Minibinder designs against the Nocardia molybdopterin converting factor small subunit

The target is the small subunit of molybdopterin converting factor from Nocardia; the sequence may be one domain of it.

Target sequence: MTVRFVLPPSWPTLVGADLSELSTQATTIGQALTWLVDQHPIFGERIFDGERLAPWTIVCLNNTHILDLDTPIPAGDHELQIIPALVGG

Starting binder, 84 residues: SEERRQRILSEVKQTIRDIHSFFKDKNLILGILQNFLSNVVKYFGISPEDILNAVREVADQLGVSEEDKREYVSGVREALEKLN

Modelled complex:
Amino acid sequence: MTVRFVLPPSWPTLVGADLSELSTQATTIGQALTWLVDQHPIFGERIFDGERLAPWTIVCLNNTHILDLDTPIPAGDHELQIIPALVGG
Amino acid sequence: SEERRQRILSEVKQTIRDIHSFFKDKNLILGILQNFLSNVVKYFGISPEDILNAVREVADQLGVSEEDKREYVSGVREALEKLN
Repeated sequence: MTVRFVLPPSWPTLVGADLSELSTQATTIGQALTWLVDQHPIFGERIFDGERLAPWTIVCLNNTHILDLDTPIPAGDHELQIIPALVGG
Repeated sequence: SEERRQRILSEVKQTIRDIHSFFKDKNLILGILQNFLSNVVKYFGISPEDILNAVREVADQLGVSEEDKREYVSGVREALEKLN
């Protein structure tokens, strides 16, 4: 299961890296997001609230809104859209 | 503090713009907005009225129709009224 990450246009500049070709192999949303945070730790607190998906962050798999990290990723190629909305104060 | 509130509201408005930019289906956009904005009230303590004003402001900025603006505002208000 190949997942390609899609991030808001402002994020490559914020991270100081090219984010346009980020992809990984994952069987769940949580595995995919853990990989992303391992690559770019700045996403950690924007994506995770402890061991759960941060409620203030938007994650969609192929335009389906995802609320649960254990959501399985089906066979094939997918897009994972992430809007890391808030950094706490 | 007012500085914290303004920083959060600025992030909220940018997130609303991002949601509208990423998705084309109005019903998907509204569902995501309802969930996200309810969580902002719940976890960051931003008033529902500030949230509704942010939705109106961004809708005006993006030039959405008056009908779509009313639908987004009404749908978000409904979701926020369900919070304790």

All structures and binding outcomes described here were computed, and none was measured.

The first design made the mutation N35F in the binder's second helix. With it in place, the binder was predicted to bind the target about as readily as before, so the starting sequence stayed the working design. N35 had rested against the target's H65. F35 kept that contact and added P55 and L67, while the binder's F23 lost its contact with the target's N63. The larger aromatic ring probably found extra surface, but any benefit seems to have been offset elsewhere.

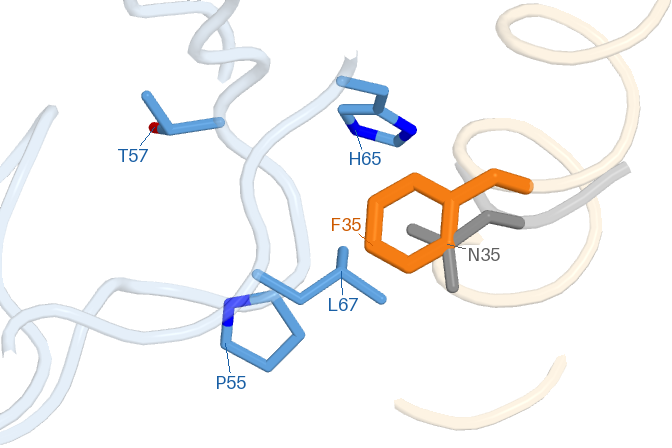
Close-up of N35F with the target's P55, T57, H65 and L67; the old side chain is gray, the new one orange and the target's residues blue. Dashes in these pictures mark polar contacts in a single prediction; the text counts only contacts that most of the models share.

Next came the pair Y43Q + F44Y, at neighboring positions late in helix 2. Compared with the working design, it was predicted to reduce affinity for the target severely, and it was dropped. Y43 had hydrogen-bonded to the target's R52 and packed against P55 and W56, while F44 had covered W56, L86 and G88. In the mutant, neither new side chain was placed with confidence. Both changes added polarity or removed aromatic surface at a largely hydrophobic patch, which may be the reason, but the pair cannot say which mutation mattered more.

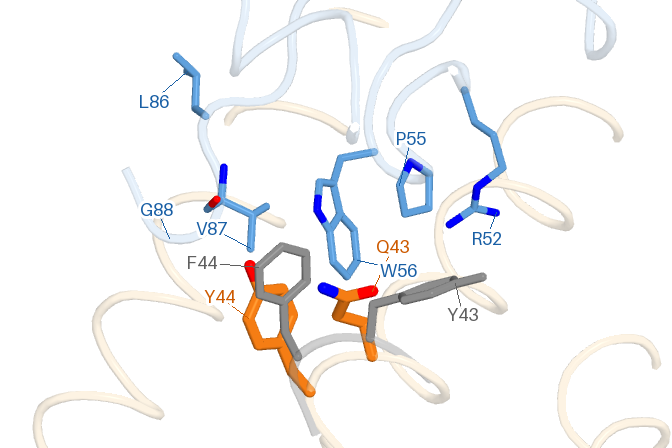
Close-up of Y43Q + F44Y with the target's R52, P55, W56, L86, V87 and G88.

F44L was then tried alone. What it produced, where the target is concerned, was weaker predicted binding, and the working design did not change. F44 had touched the target's W56, L86 and G88, and L44 kept only W56. The binder's E11 gained a side-chain hydrogen bond to the backbone of V87, but T15 and F36 both lost their packing on A85. Leucine is hydrophobic too, so the likely shortfall is the size and aromatic surface of the lost ring.

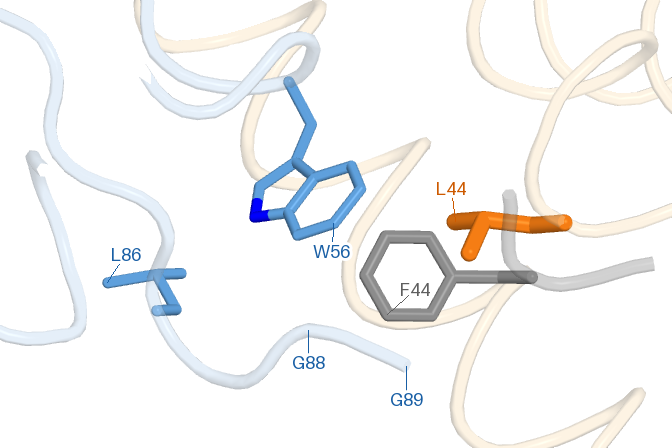
Close-up of F44L with the target's W56, L86, G88 and G89.

E11F put an aromatic ring on helix 1 in place of a negative charge. Predicted binding after this mutation was weaker, so E11 stayed. Both the old and the new side chain packed against the target's L86, and the direct contact at this position was therefore no guide to the result. The differences lay nearby: T15 and F36 of the binder lost A85, and F23 exchanged N63 for Q81. The bulkier ring may have disturbed its neighbors.

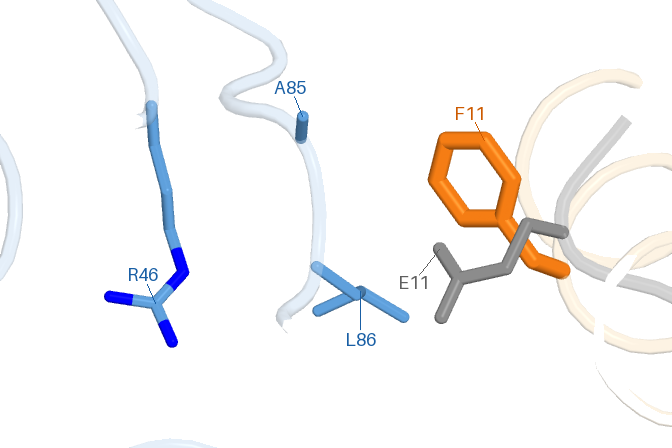
Close-up of E11F with the target's R46, A85 and L86.

F36M replaced a phenylalanine in the middle of helix 2. Relative to the working design, it was predicted to weaken the association with the target greatly, and it was not kept. F36 had packed against the target's W56, I58 and A85, linking an aromatic residue to two aliphatic ones. M36 had no confidently predicted position at all. Methionine is also hydrophobic, so a plausible reading is that this site relies on the broad, flat surface of an aromatic ring.

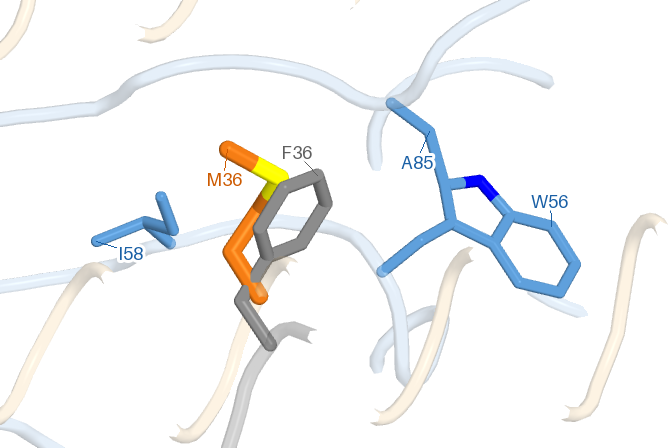
Close-up of F36M with the target's W56, I58 and A85.

The pair I19V + F22M trimmed two hydrophobic residues of helix 1. Introduced into the working design, it produced a predicted gain in binding, and it became the new working design. V19 kept the target's I83 but gave up I58. M22 touched the same residues as F22 had: V6, L7, P8, Q81 and I83. Elsewhere, F23 gained Q81 and I32 gained C60. The slimmer side chains may have let the surrounding residues settle closer, though the two mutations were made together and neither can be given the credit.

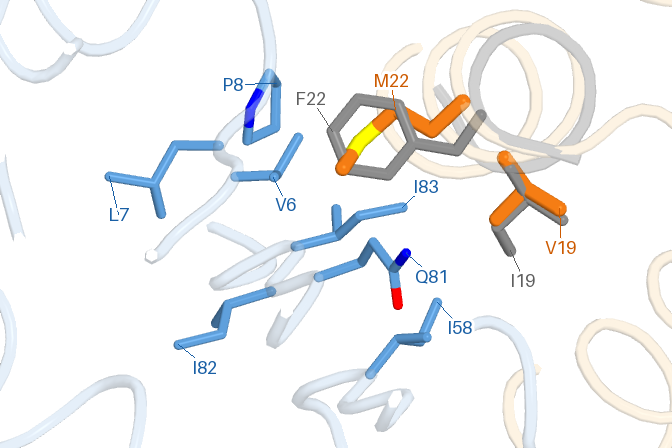
Close-up of I19V + F22M with the target's V6, L7, P8, I58, Q81, I82 and I83.

E11M + D18L, again in helix 1, removed two negative charges at once. With both mutations, the binder was predicted to bind the target far less readily, and the working design stood. M11 still packed against the target's L86. L18 held on to I83 but lost P8, and the binder's M22 let go of V6, L7 and P8. The added hydrophobic bulk perhaps crowded M22, but the separate effects of the two mutations are unknown.

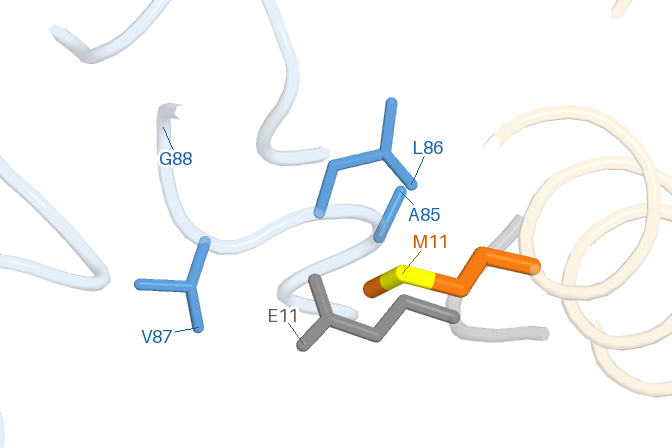
Close-up of E11M with the target's A85, L86, V87 and G88.

F44Y, seen earlier as half of a pair, was now made alone. Compared with the working design, it was predicted to reduce affinity for the target, and F44 was retained. The ring still packed on the target's W56, as phenylalanine had in this background. What disappeared was the hydrogen bond between the binder's Y43 and the target's R52. Tyrosine differs from phenylalanine only by a hydroxyl, so the added polarity is the probable cause, directly or through the neighboring Y43.

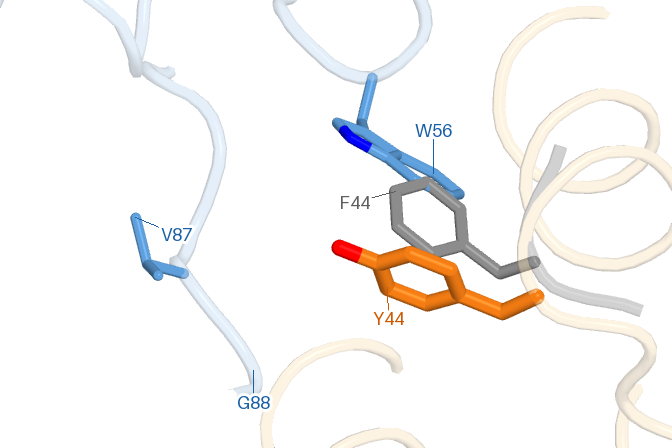
Close-up of F44Y with the target's W56, V87 and G88.

N35Y returned to the position of the first design. What it produced, where the target is concerned, was essentially unaltered predicted binding, so N35 was left in place. Y35 kept H65, added packing against the target's P55 and L67, and formed a side-chain hydrogen bond to the backbone of P55. These extra contacts did not translate into a predicted gain, and the contacts alone do not show why. As with phenylalanine, this position appeared to accept an aromatic ring without rewarding it.

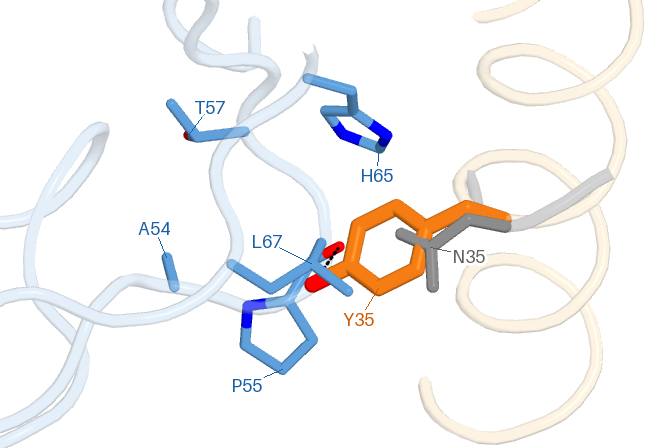
Close-up of N35Y with the target's A54, P55, T57, H65 and L67.

E11V + Y43K changed one residue on each helix. Predicted binding after the two mutations was weaker, and neither was carried forward. V11 packed on the target's L86 and also reached V87. K43, by contrast, lost the hydrogen bond to R52 and the packing on P55, leaving only faint contact with W56 and G89. Lysine carries the same positive charge as R52, so repulsion there is a reasonable suspicion, although the share of the loss due to E11V remains open.

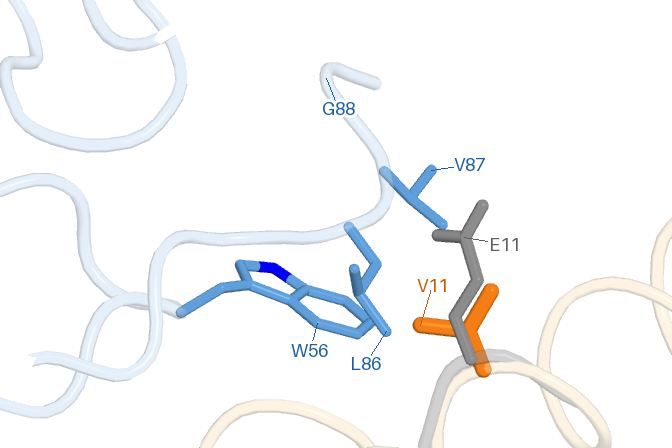
Close-up of E11V with the target's W56, L86, V87 and G88.

D18M tested position 18 without any second mutation. Relative to the working design, it was predicted to weaken the association with the target greatly, and D18 was kept. M18 stayed against the target's I83 and swapped P8 for P84. Around it, the binder's V19 lost I83, and M22 lost V6 and L7. The target surface here is hydrophobic, yet a hydrophobic side chain did not help; the longer methionine may have pushed its neighbors out of place.

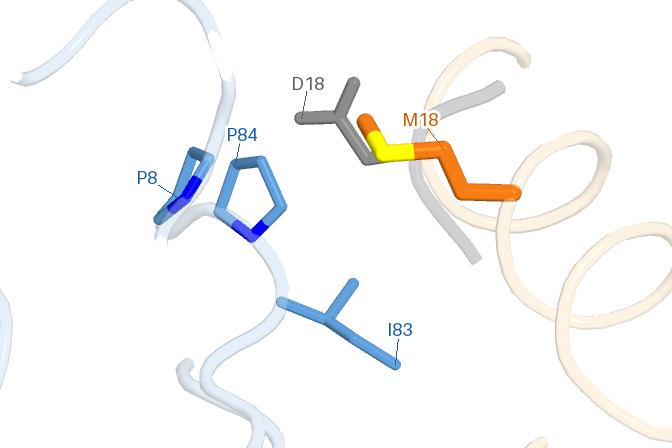
Close-up of D18M with the target's P8, I83 and P84.

L28M lay near the start of helix 2. Introduced into the working design, it produced a predicted loss in binding, so the leucine remained. L28 had touched the target's N63; M28 kept that residue and added C60. At the same time, I32 of the binder lost its packing on H65. The new side chain thus gained a contact of its own while a neighbor gave one up, and this modest rearrangement does not clearly account for the outcome.

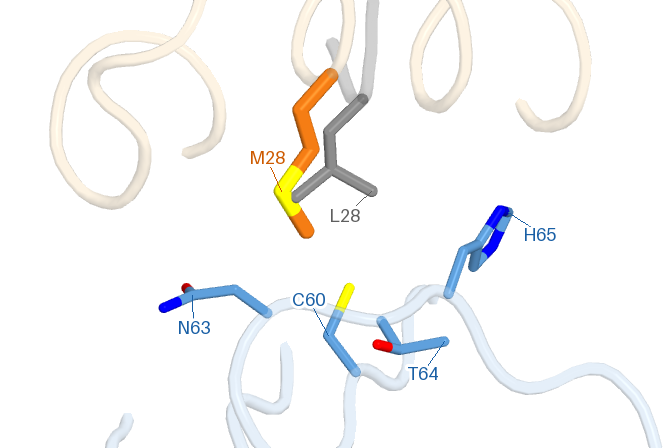
Close-up of L28M with the target's C60, N63, T64 and H65.

Y43N + F44Y came back to the end of helix 2. With this pair, the binder was predicted to bind the target far less readily, and the working design was unchanged. N43 lost the hydrogen bond to R52 and only grazed the target's P55 and W56. Y44 still packed on W56, and the binder's N39 lost its packing on P55. F44Y alone had cost less than this, so replacing Y43 with a small, non-aromatic side chain probably added to the damage.

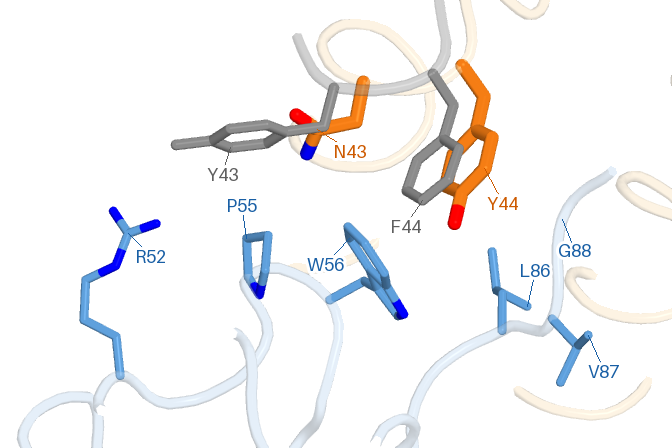
Close-up of Y43N + F44Y with the target's R52, P55, W56, L86, V87 and G88.

I32L exchanged one aliphatic side chain for another of the same size in helix 2. Compared with the working design, it was predicted to enhance affinity for the target, and it was carried forward. L32 packed on the same target residues as I32: I58, C60 and H65. The one listed change was some distance away, where the binder's E11 formed a salt bridge with the target's R46. That pairing of opposite charges may have contributed, but its link to position 32 is unclear.

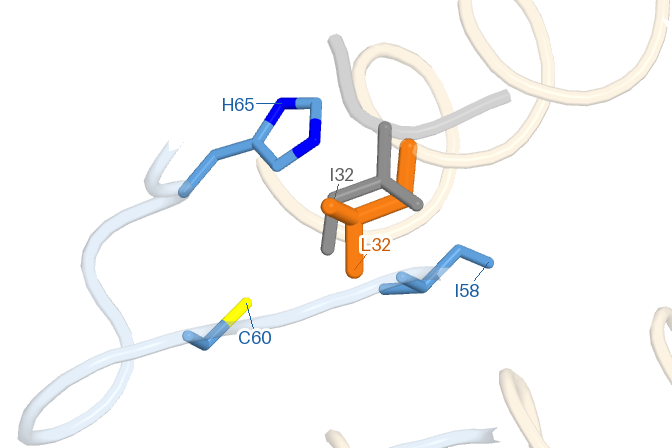
Close-up of I32L with the target's I58, C60 and H65.

F44T placed a small, partly polar residue where the phenylalanine had been. What it produced, where the target is concerned, was weaker predicted binding, and it was set aside. In this background F44 packed on the target's W56, L86, V87 and G88; T44 kept only W56. The salt bridge from E11 to R46 was lost, as was the packing of T15 and F36 on A85. The simplest inference is that threonine is too small to cover this patch.

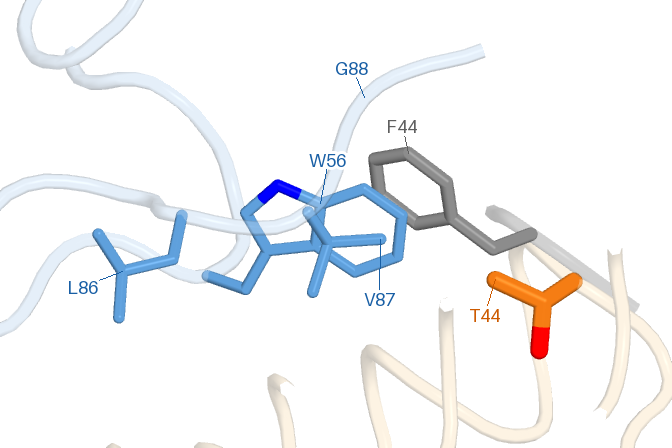
Close-up of F44T with the target's W56, L86, V87 and G88.

M22I altered helix 1 at a position already changed once. Predicted binding after this mutation was stronger, and I22 entered the working design. M22 had reached the target's V6, L7, P8, Q81 and I83, whereas I22 kept only P8, Q81 and I83. The gain therefore came despite fewer contacts, which do not explain it. At most, the result suggests that a compact hydrophobic side chain suits this spot.

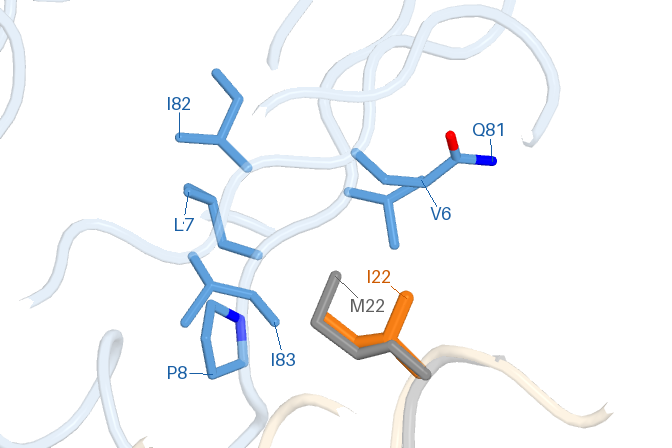
Close-up of M22I with the target's V6, L7, P8, Q81, I82 and I83.

L32I + N35H reversed the earlier change at position 32 and put a histidine one turn further along helix 2. Relative to the working design, the pair was predicted to weaken the association with the target greatly, and it was rejected. I32 packed on the same three target residues as L32, and H35 kept H65 while adding L67. The losses were elsewhere: E11 no longer bridged to R46, and F36 lost A85 and L86. The contacts cannot divide the blame between the two mutations.

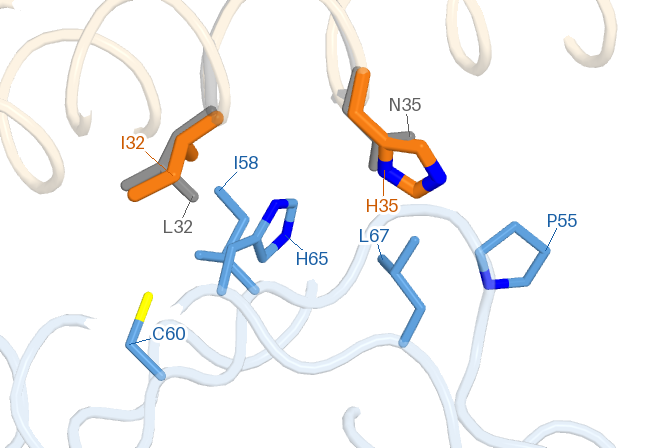
Close-up of L32I + N35H with the target's P55, I58, C60, H65 and L67.

I22K brought a positive charge to position 22. Introduced into the working design, it produced a large predicted loss in binding, so isoleucine stayed. K22 still lay against the target's Q81 and I83 but lost P8. D18 of the binder lost both P8 and I83, and the salt bridge between E11 and R46 was gone. Burying a charged lysine against hydrophobic residues is usually costly, and that is the likely problem here.

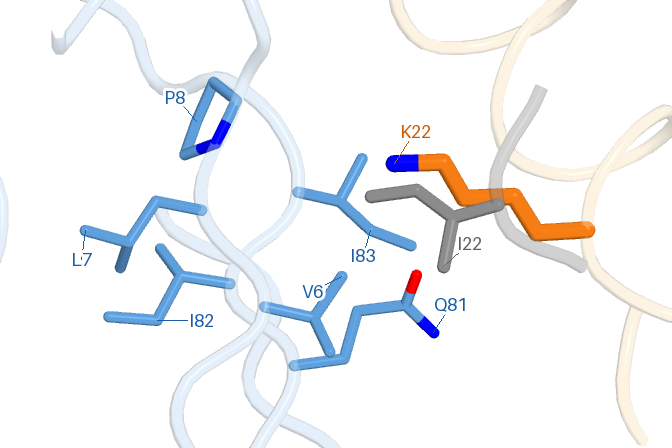
Close-up of I22K with the target's V6, L7, P8, Q81, I82 and I83.

I8T + I22F combined a change near the start of helix 1 with a return to the original phenylalanine at 22. With both in place, the binder was predicted to bind the target less readily, and the working design held. T8 only brushed the target's L86, just as I8 had. F22 regained V6 and L7 alongside P8, Q81 and I83, yet the E11 salt bridge to R46 and the packing of V40 on L86 were lost. More contacts at position 22 again failed to bring a better prediction, though I8T may share the cost.

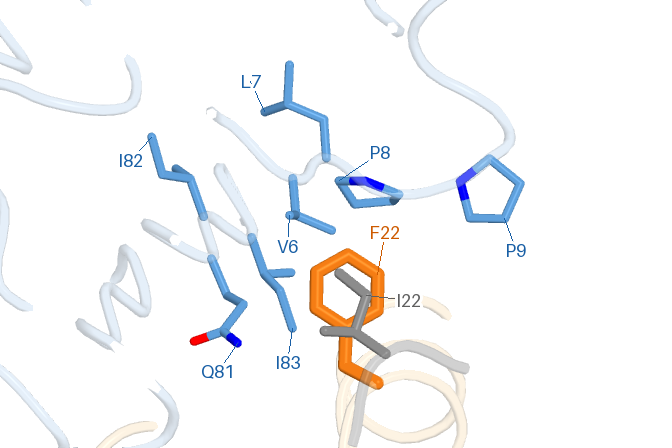
Close-up of I22F with the target's V6, L7, P8, P9, Q81, I82 and I83.

The best design overall was therefore the one reached with M22I. It differs from the starting binder by I19V, F22I and I32L, and its predicted binding was far better than the start's.

Final binder: SEERRQRILSEVKQTIRDVHSIFKDKNLILGLLQNFLSNVVKYFGISPEDILNAVREVADQLGVSEEDKREYVSGVREALEKLN

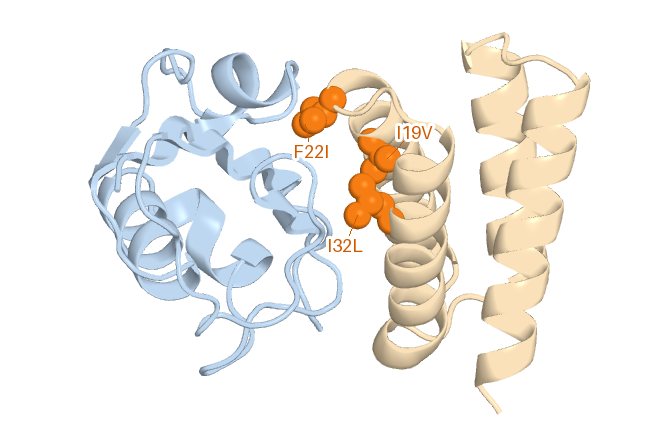
The whole final complex, with the target in pale blue, the binder in pale orange and the side chains that differ from the start shown as orange spheres.

For this target, the predictions favor a binder whose second helix presents aromatic residues to W56 and its surroundings. F44 is the best supported: tyrosine, leucine and threonine were each predicted to be worse there on their own. F36 also appears to need its ring, since methionine was much worse. Y43 should probably stay a tyrosine, able to reach R52 while packing near P55, but its replacements were only ever tested beside another mutation. Position 32 favors leucine over isoleucine against I58, C60 and H65, and position 28 favors leucine over methionine. Position 35 is more tolerant: phenylalanine and tyrosine were neutral, and histidine was seen only in a pair that failed.

On helix 1, position 22 favors a compact, uncharged hydrophobic residue facing P8, Q81 and I83. Isoleucine improved on methionine, and lysine was strongly disfavored. Valine at 19 belongs to the best design, but its own contribution was never separated. D18 and E11 are best left acidic. Methionine at 18 was much worse alone, as was leucine in a pair, even though the nearby target surface is hydrophobic. Phenylalanine at 11 was worse alone, and E11 can pair with R46. The things to avoid are polar or undersized replacements at 44, a charge at 22, and the assumption that more contacts or more hydrophobic bulk will mean better predicted binding.